# Mutations in a minibinder against an Amycolatopsis anti-sigma factor antagonist

The starting design is a 67-residue minibinder that lays its first and third helices against an anti-sigma factor antagonist from Amycolatopsis.

Target sequence: MKISRQPHPALRLRTAWPAPHAVLITARGDLDTATAADLATLLSDRLWAAPERLVVDLSEVDFLGVAGVRVLLHAALQAEQKGTALLVVTGRSPFVRRALRVTGADQRVTVADRRPEPATA

Starting design: PPPIFLTPREARESLLEAMPELRELARRGGTPEEAEAILRRYLSPRNPLYREHVDETIALWEDLRAA

Predicted complex (target, then binder):
Amino acid sequence: MKISRQPHPALRLRTAWPAPHAVLITARGDLDTATAADLATLLSDRLWAAPERLVVDLSEVDFLGVAGVRVLLHAALQAEQKGTALLVVTGRSPFVRRALRVTGADQRVTVADRRPEPATA
Amino acid sequence: PPPIFLTPREARESLLEAMPELRELARRGGTPEEAEAILRRYLSPRNPLYREHVDETIALWEDLRAA
């Protein structure tokens, strides 16, 4: 057996429920043509339940391409229809921030550099 | 003219660089043909990934027009 370089790093998605009406999705890897559909399906499924809040954490995403930006824009429309507060977390990734800025998606989706603190009261 | 031998990641990055021009085209009501003409300046039609990546980018441009 030999180990060779992966030509396409897999997108890894995790879902957590940090509070009863809040959903957190964490993504790691690349959001591009080959992988964006996995995120789209997950977002659509979670938004169908109309949570109060949905956080999409992209802070460990290495690349956000056009396909990934489209997924976020469609999710923002669905969230608006469902009454869900959608937040995209970029962390300090300069590529994710730039992709959102150059496409103008940062004017249509609420973006922050960090996860919000959980509400305790 | 854009180079033919961009890697897949470089090709996708180059098309993101076209987005400011595409956003301006969307404001003035351009056509998909005009959008592709812009994108030809960022990715060579001879690149084997041209059709797939350009179609994706035109789809985003259409989403931006609709909003």

Binder helix 1 runs from the target's loop residues Asp32 and Phe63 across Phe95 to Val102 and Thr103. Helix 3 touches target Thr33 and follows the target helix that carries Val66, Arg70 and His74. Nothing here is measured: every structure and every effect on binding is a prediction. Each step mutates the best design so far, called the template, and is compared with it. Mutated residues always belong to the binder.

Step 1. Arg23 to Ala removes a helix 1 side chain that hydrogen-bonds to the backbone of target Val102, and Ala59 to Glu changes a helix 3 residue resting against target Arg70. The result is a large predicted loss, with no reliable binding pose. The missing hydrogen bond is a plausible cause, though Glu59 may contribute.

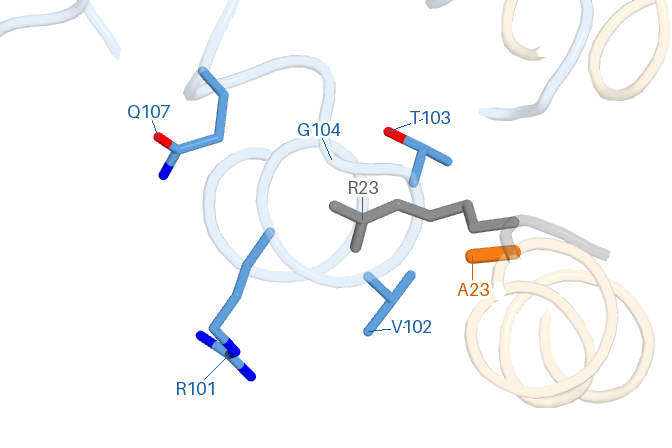
Arg23 to Ala near target Val102, Thr103 and Gly104, with the old side chain gray, the new one orange and target residues blue. These views use one predicted model apiece and draw its polar contacts as dashes; a bond that most other predictions lack is treated as absent in the text.

Step 2. Pro32 to Arg alters a helix 2 position off the interface, while Ala59 to Arg changes the residue beside target Arg70. The pair is predicted to be neutral and is not kept. Arg59 lies against target Arg70, and the backbone of binder Leu64 loses its hydrogen bond to target Arg108. Extra packing may offset the repulsion between the arginines.

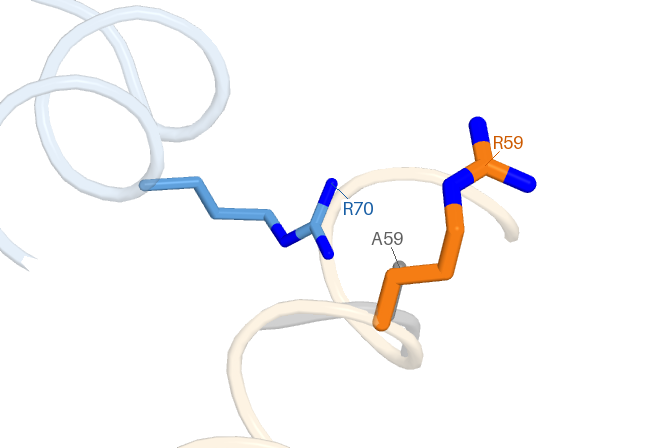
Ala59 to Arg beside target Arg70.

Step 3. Arg9 to Phe and Leu16 to Gln in helix 1 accompany Leu64 to Glu in helix 3. On the target, Arg9 touches Phe63 and the Asp62 backbone, Leu16 covers Val66 and Phe95, and Leu64 meets Leu73. Predicted affinity falls sharply, and the binder cannot be placed with confidence. Making two leucines polar probably strips away hydrophobic packing, although no mutation is tested alone.

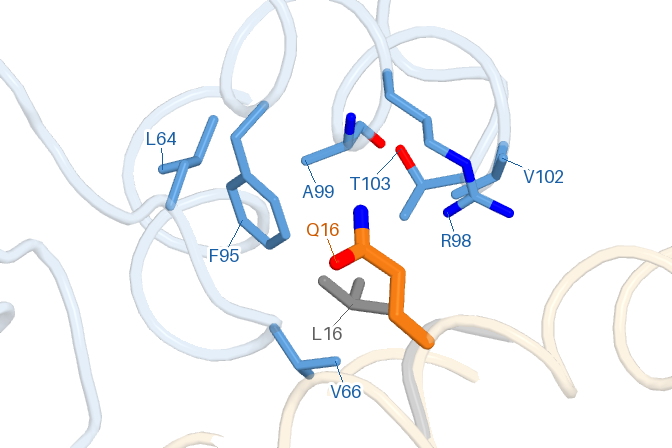
Leu16 to Gln, overlaid on the template's pose, among target Val66, Phe95 and Val102.

Step 4. Arg12 to Phe replaces a helix 1 residue that pairs with target Asp32 and touches Phe63. Thr57 to Leu enlarges a helix 3 residue that grazes target Val66. Together they are predicted to destabilize the complex severely, leaving no dependable pose. The bulky ring or the larger leucine may fit poorly.

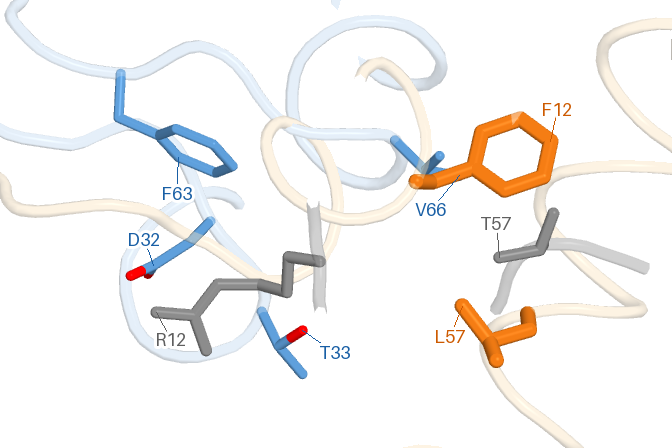
Arg12 to Phe and Thr57 to Leu, overlaid on the template's pose, with target Asp32, Phe63 and Val66.

Step 5. The mutations are Arg23 to Phe, Glu52 to Asn and Leu60 to Lys. Arg23 bonds to the target backbone, while in helix 3 Glu52 touches target Thr33 and Leu60 nestles among target Val66, Val69, Arg70 and Thr103. The set is predicted to be strongly deleterious, and no convincing pose emerges. Burying a lysine charge in that largely nonpolar patch is one likely cost.

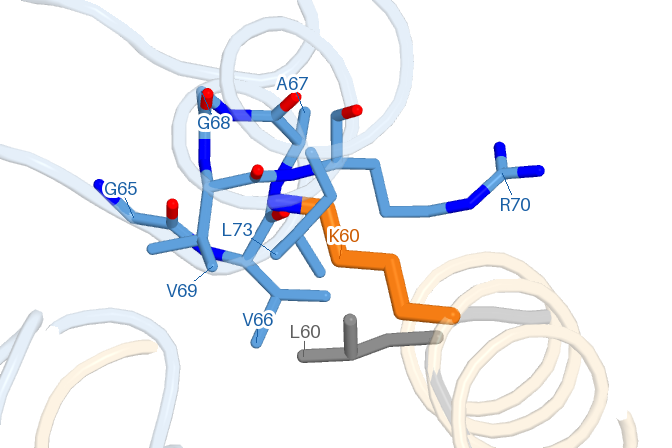
Leu60 to Lys, overlaid on the template's pose, among target Val66, Val69 and Arg70.

Step 6. Arg12 to Asp reverses the charge facing target Asp32, and Met19 to Phe changes a helix 1 residue touching target Thr103. Predicted affinity rises greatly, and this becomes the template. Asp12 sits against target Phe63 and Gly65, Phe19 covers Val102 as well as Thr103, and binder Glu56 shifts from target Thr33 to Val66, Ala67 and Arg70. A short acid may suit the exposed backbone NH groups where the target helix begins, and the ring probably adds nonpolar packing. Their shares cannot be separated.

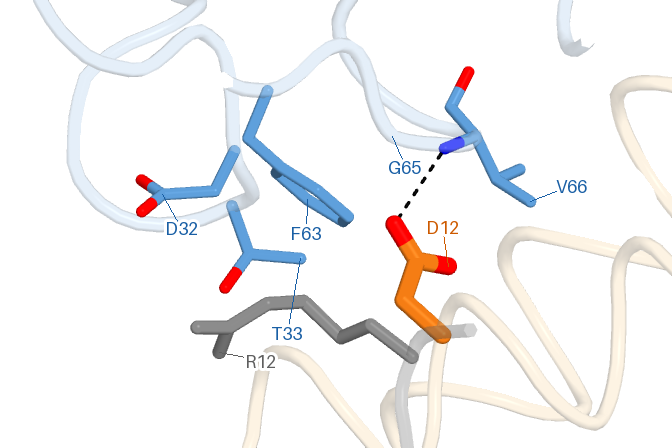
Arg12 to Asp near target Asp32, Phe63, Gly65 and Val66.

Step 7. Glu13 to Ile, Glu17 to Tyr and Phe19 to Asn all lie in helix 1. On the target, Glu13 touches Phe63 and Phe95, Glu17 forms a salt bridge with Arg98, and Phe19 covers Val102 and Thr103. The trio is predicted to diminish binding greatly, with no trustworthy pose. A small polar asparagine is probably a poor substitute for the ring, but the other mutations may matter too.

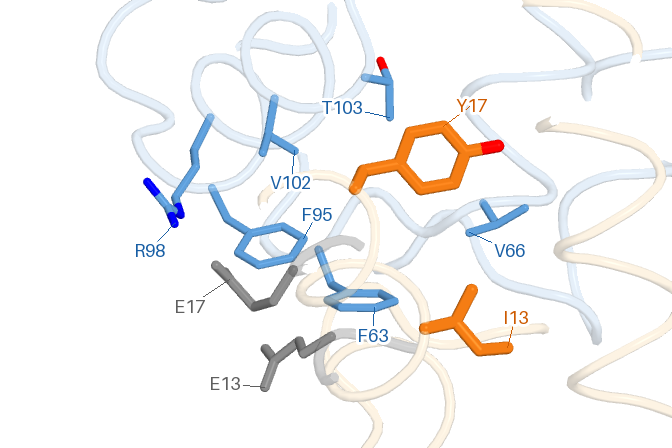
Glu13 to Ile and Glu17 to Tyr, overlaid on the template's pose, near target Phe63, Phe95 and Arg98.

Step 8. Helix 3 receives Leu49 to Val, Glu56 to Asp and Asp63 to Glu. Leu49 has no lasting target contact, both acids pair with target Arg70, and Asp63 also hydrogen-bonds to target His74. The combination is predicted to be beneficial and is carried forward. Both salt bridges survive, Asp56 sheds the packing of its longer predecessor, and Glu63 now rests against His74 while keeping the hydrogen bond. The new lengths may fit better around Arg70.

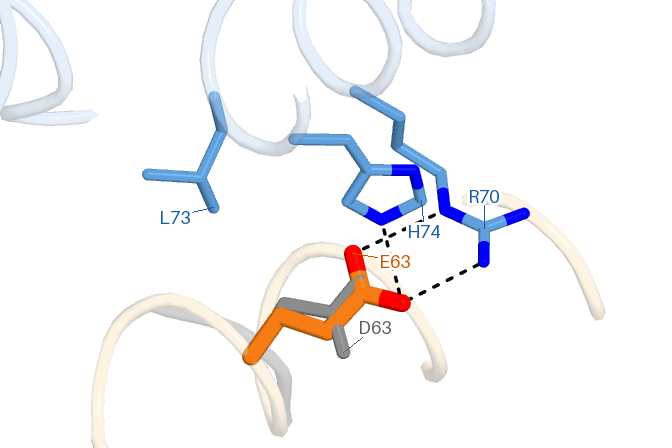
Asp63 to Glu beside target Arg70, Leu73 and His74.

Step 9. Phe19 to Trp enlarges the ring on target Val102 and Thr103, and Arg40 to Ala trims a helix 2 residue off the interface. Predicted affinity falls, so the template stands. Trp19 reaches the same partners, but binder Pro20 leaves Val102, and binder Arg23 loses both its contact with Thr103 and a hydrogen bond to the target Arg101 backbone. The larger ring seems to crowd out its neighbors.

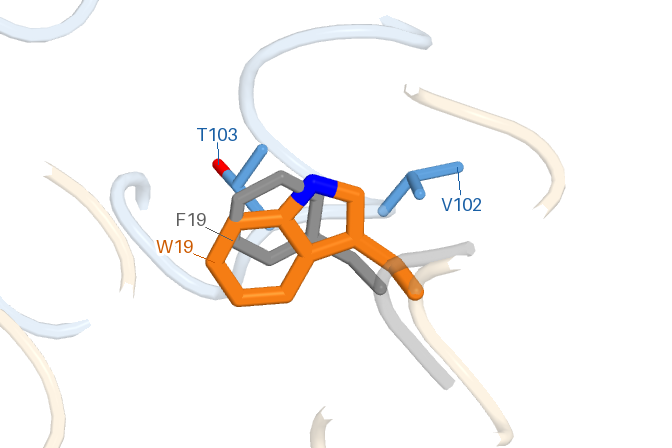
Phe19 to Trp against target Val102 and Thr103.

Step 10. Arg9 to Ala shortens a residue that now pairs with target Asp30 and touches Phe63. Glu13 to Tyr changes one lying on target Phe63 and Phe95. There is a predicted loss. Both positions keep their aromatic partners, but the salt bridge to Asp30 is gone, which may account for the decline.

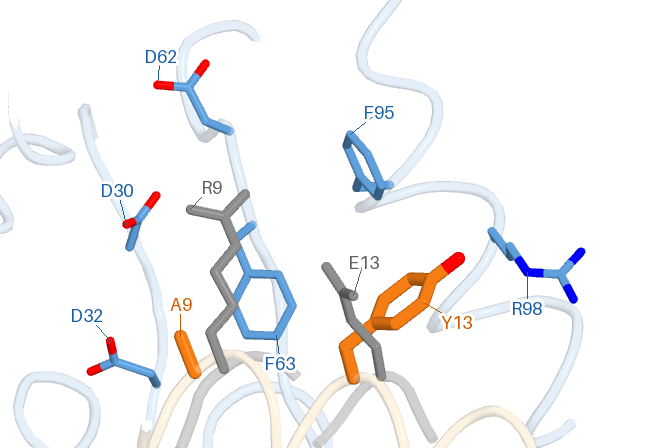
Arg9 to Ala and Glu13 to Tyr near target Asp30, Phe63 and Phe95.

Step 11. Leu6 to Gln, in the opening loop, and Ala26 to Gly, in helix 1, alter residues without persistent target contacts. Predicted affinity is essentially unchanged, and neither is retained. The new residues also stay off the target, which probably explains the indifference.

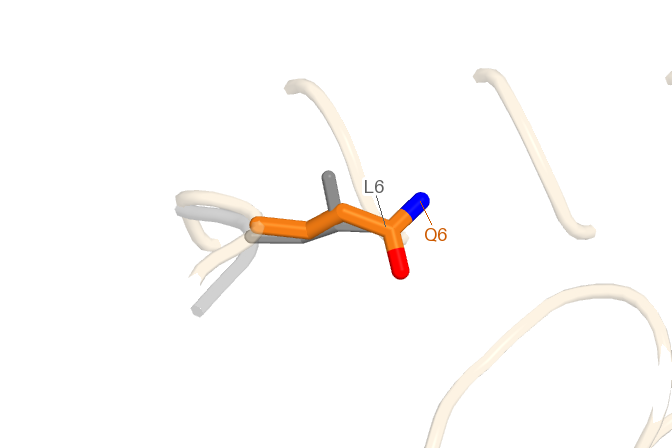
Leu6 to Gln, with no target residue near enough to draw.

Step 12. Glu17 to Asp shortens the acid paired with target Arg98, and His53 to Met replaces a helix 3 residue that brushes target Thr33. The pair is predicted to stabilize the complex and joins the template. Asp17 gives up the salt bridge, Met53 still only brushes Thr33, and binder Asp12 gains a hydrogen bond to the backbone of target Val66. The mutated residues' own contacts do not explain the gain, so a subtle reseating may be responsible.

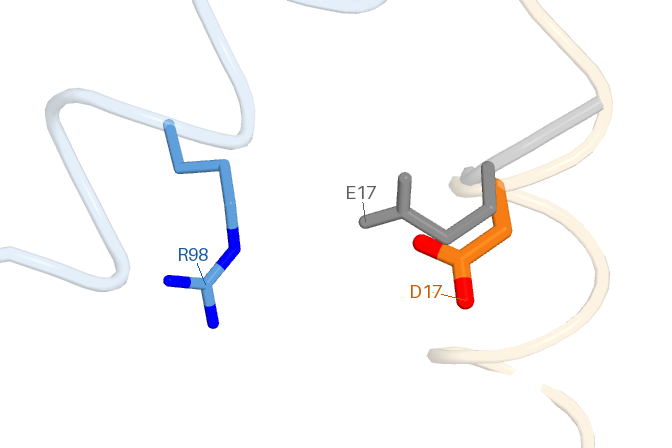
Glu17 to Asp near target Arg98.

Step 13. Asp56 to Glu and Glu63 to Arg change both partners of target Arg70, the second of which also bonds to target His74. A large predicted loss follows, and the binder's placement becomes uncertain. Since earlier templates accommodate Glu56, the positive charge brought up to Arg70 is the likelier cause.

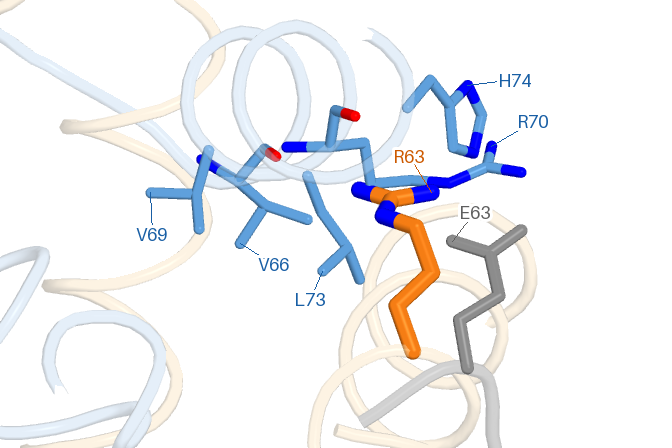
Glu63 to Arg, overlaid on the template's pose, beside target Arg70 and His74.

Step 14. Asp12 to Tyr replaces the acid bonded to the target Val66 backbone, and Leu64 to Gln replaces a leucine lying on target Leu73, Thr103 and Ala105. Predicted affinity falls steeply. Tyr12 spreads over the target from Phe63 to Val66 and onto Phe95 but lacks the hydrogen bond, and binder Leu16 slides off Val66. Gln64 keeps Leu73 and bonds to the Thr103 backbone. The new contacts apparently cannot make up for a displaced Leu16 and the lost interactions.

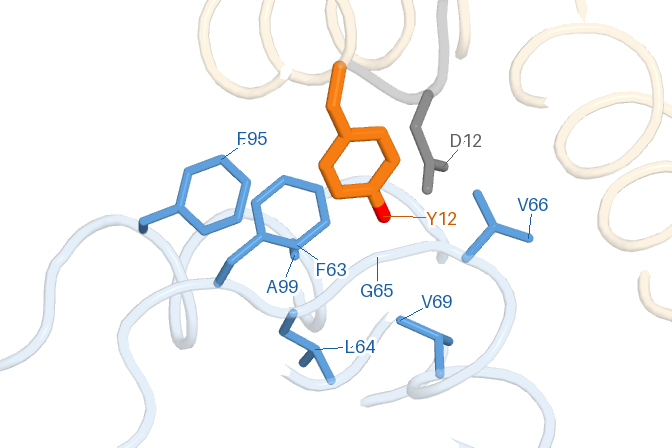
Asp12 to Tyr among target Phe63, Gly65, Val66 and Phe95.

Step 15. Glu52 to Asn and Ala59 to Asp change residues that only skim target Thr33 and Arg70, respectively. They are predicted to be highly deleterious. The binder adopts a different pose, with Asn52 on target Phe63 and Asp59 paired with target Lys2. A further acid between binder Asp56 and Glu63 may be unfavorable, consistent with step 1, though neither step isolates it.

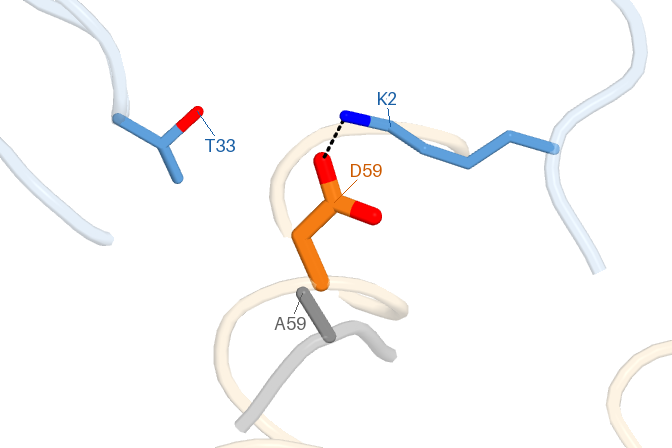
Ala59 to Asp, with the template overlaid on the variant's pose, near target Lys2 and Thr33.

Step 16. Glu63 to Asp shortens the acid on target Arg70 and His74, while Ala67 to Leu enlarges the binder's last residue, which just reaches target Arg108. The predicted effect is neutral, and the template stays. Leu67 meets target Leu73, Leu77 and Arg108. Asp63 keeps its polar bonds but no longer rests on His74, and binder Asp56 loses its salt bridge. These changes may cancel.

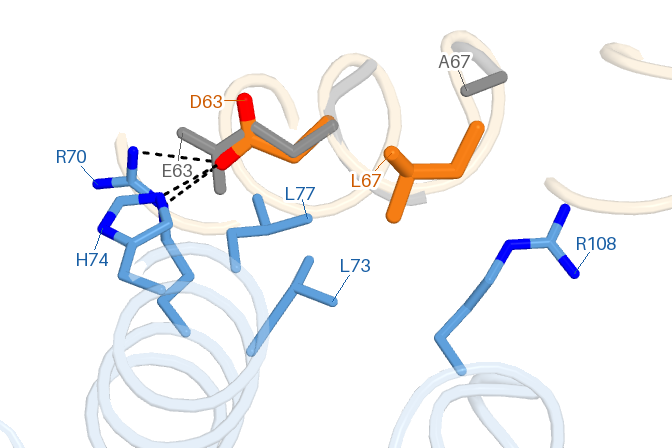
Glu63 to Asp and Ala67 to Leu near target Arg70, His74, Leu77 and Arg108.

Step 17. Arg9 to Tyr and Asp56 to Trp put aromatic rings in place of the residues paired with target Asp30 and Arg70, respectively. This is predicted to diminish binding drastically, and no well-defined pose remains. Removing a salt bridge from each contact helix while adding bulk is the probable reason.

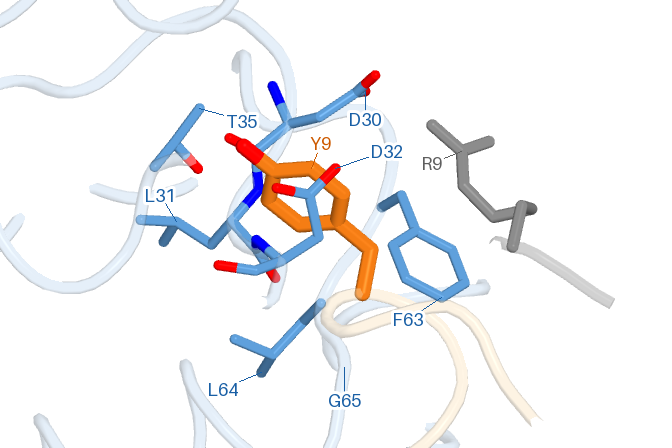
Arg9 to Tyr, overlaid on the template's pose, near target Asp30, Asp32 and Phe63.

The best design overall is the template from step 12, which shows a large predicted gain over the start and a confidently modelled interface. It carries Arg12 to Asp, Glu17 to Asp, Met19 to Phe, Leu49 to Val, His53 to Met, Glu56 to Asp and Asp63 to Glu.

Final design: PPPIFLTPREADESLLDAFPELRELARRGGTPEEAEAILRRYLSPRNPVYREMVDDTIALWEELRAA

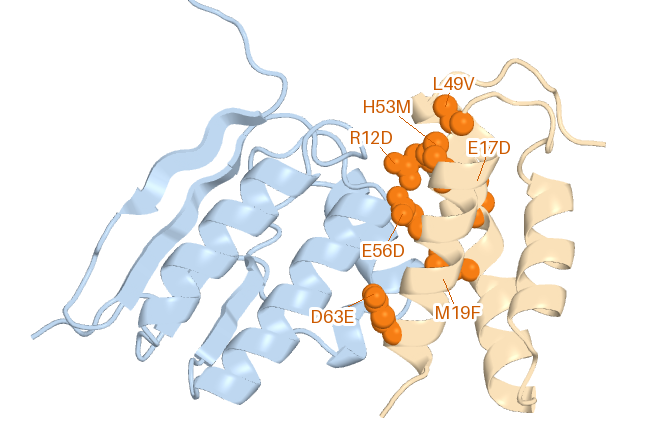
The final complex, with the target pale blue, the binder pale orange and side chains that differ from the start as orange spheres.

Because every step combines mutations, the preferences of single positions are inferences. Along binder helix 1, the predictions favor an arginine at 9 for target Asp30, a short acid at 12 for the target backbone at Val66, and a leucine at 16 on that valine's side chain. They favor phenylalanine over the larger tryptophan at 19, on target Val102 and Thr103, and an arginine at 23 to reach the backbone of target Arg101 and Val102.

Along helix 3, they favor leucines at 60 and 64 on the nonpolar surface formed by target Val66, Val69, Leu73 and Ala105. Acids at 56 and 63 flank target Arg70, with the second also engaging His74. A salt bridge to target Asp32 or Arg98 appears dispensable. The predictions argue against aromatic rings at binder positions 9, 12 and 56, polar or charged replacements at 16, 19, 60 and 64, an extra acid at 59, and a positive charge at 63.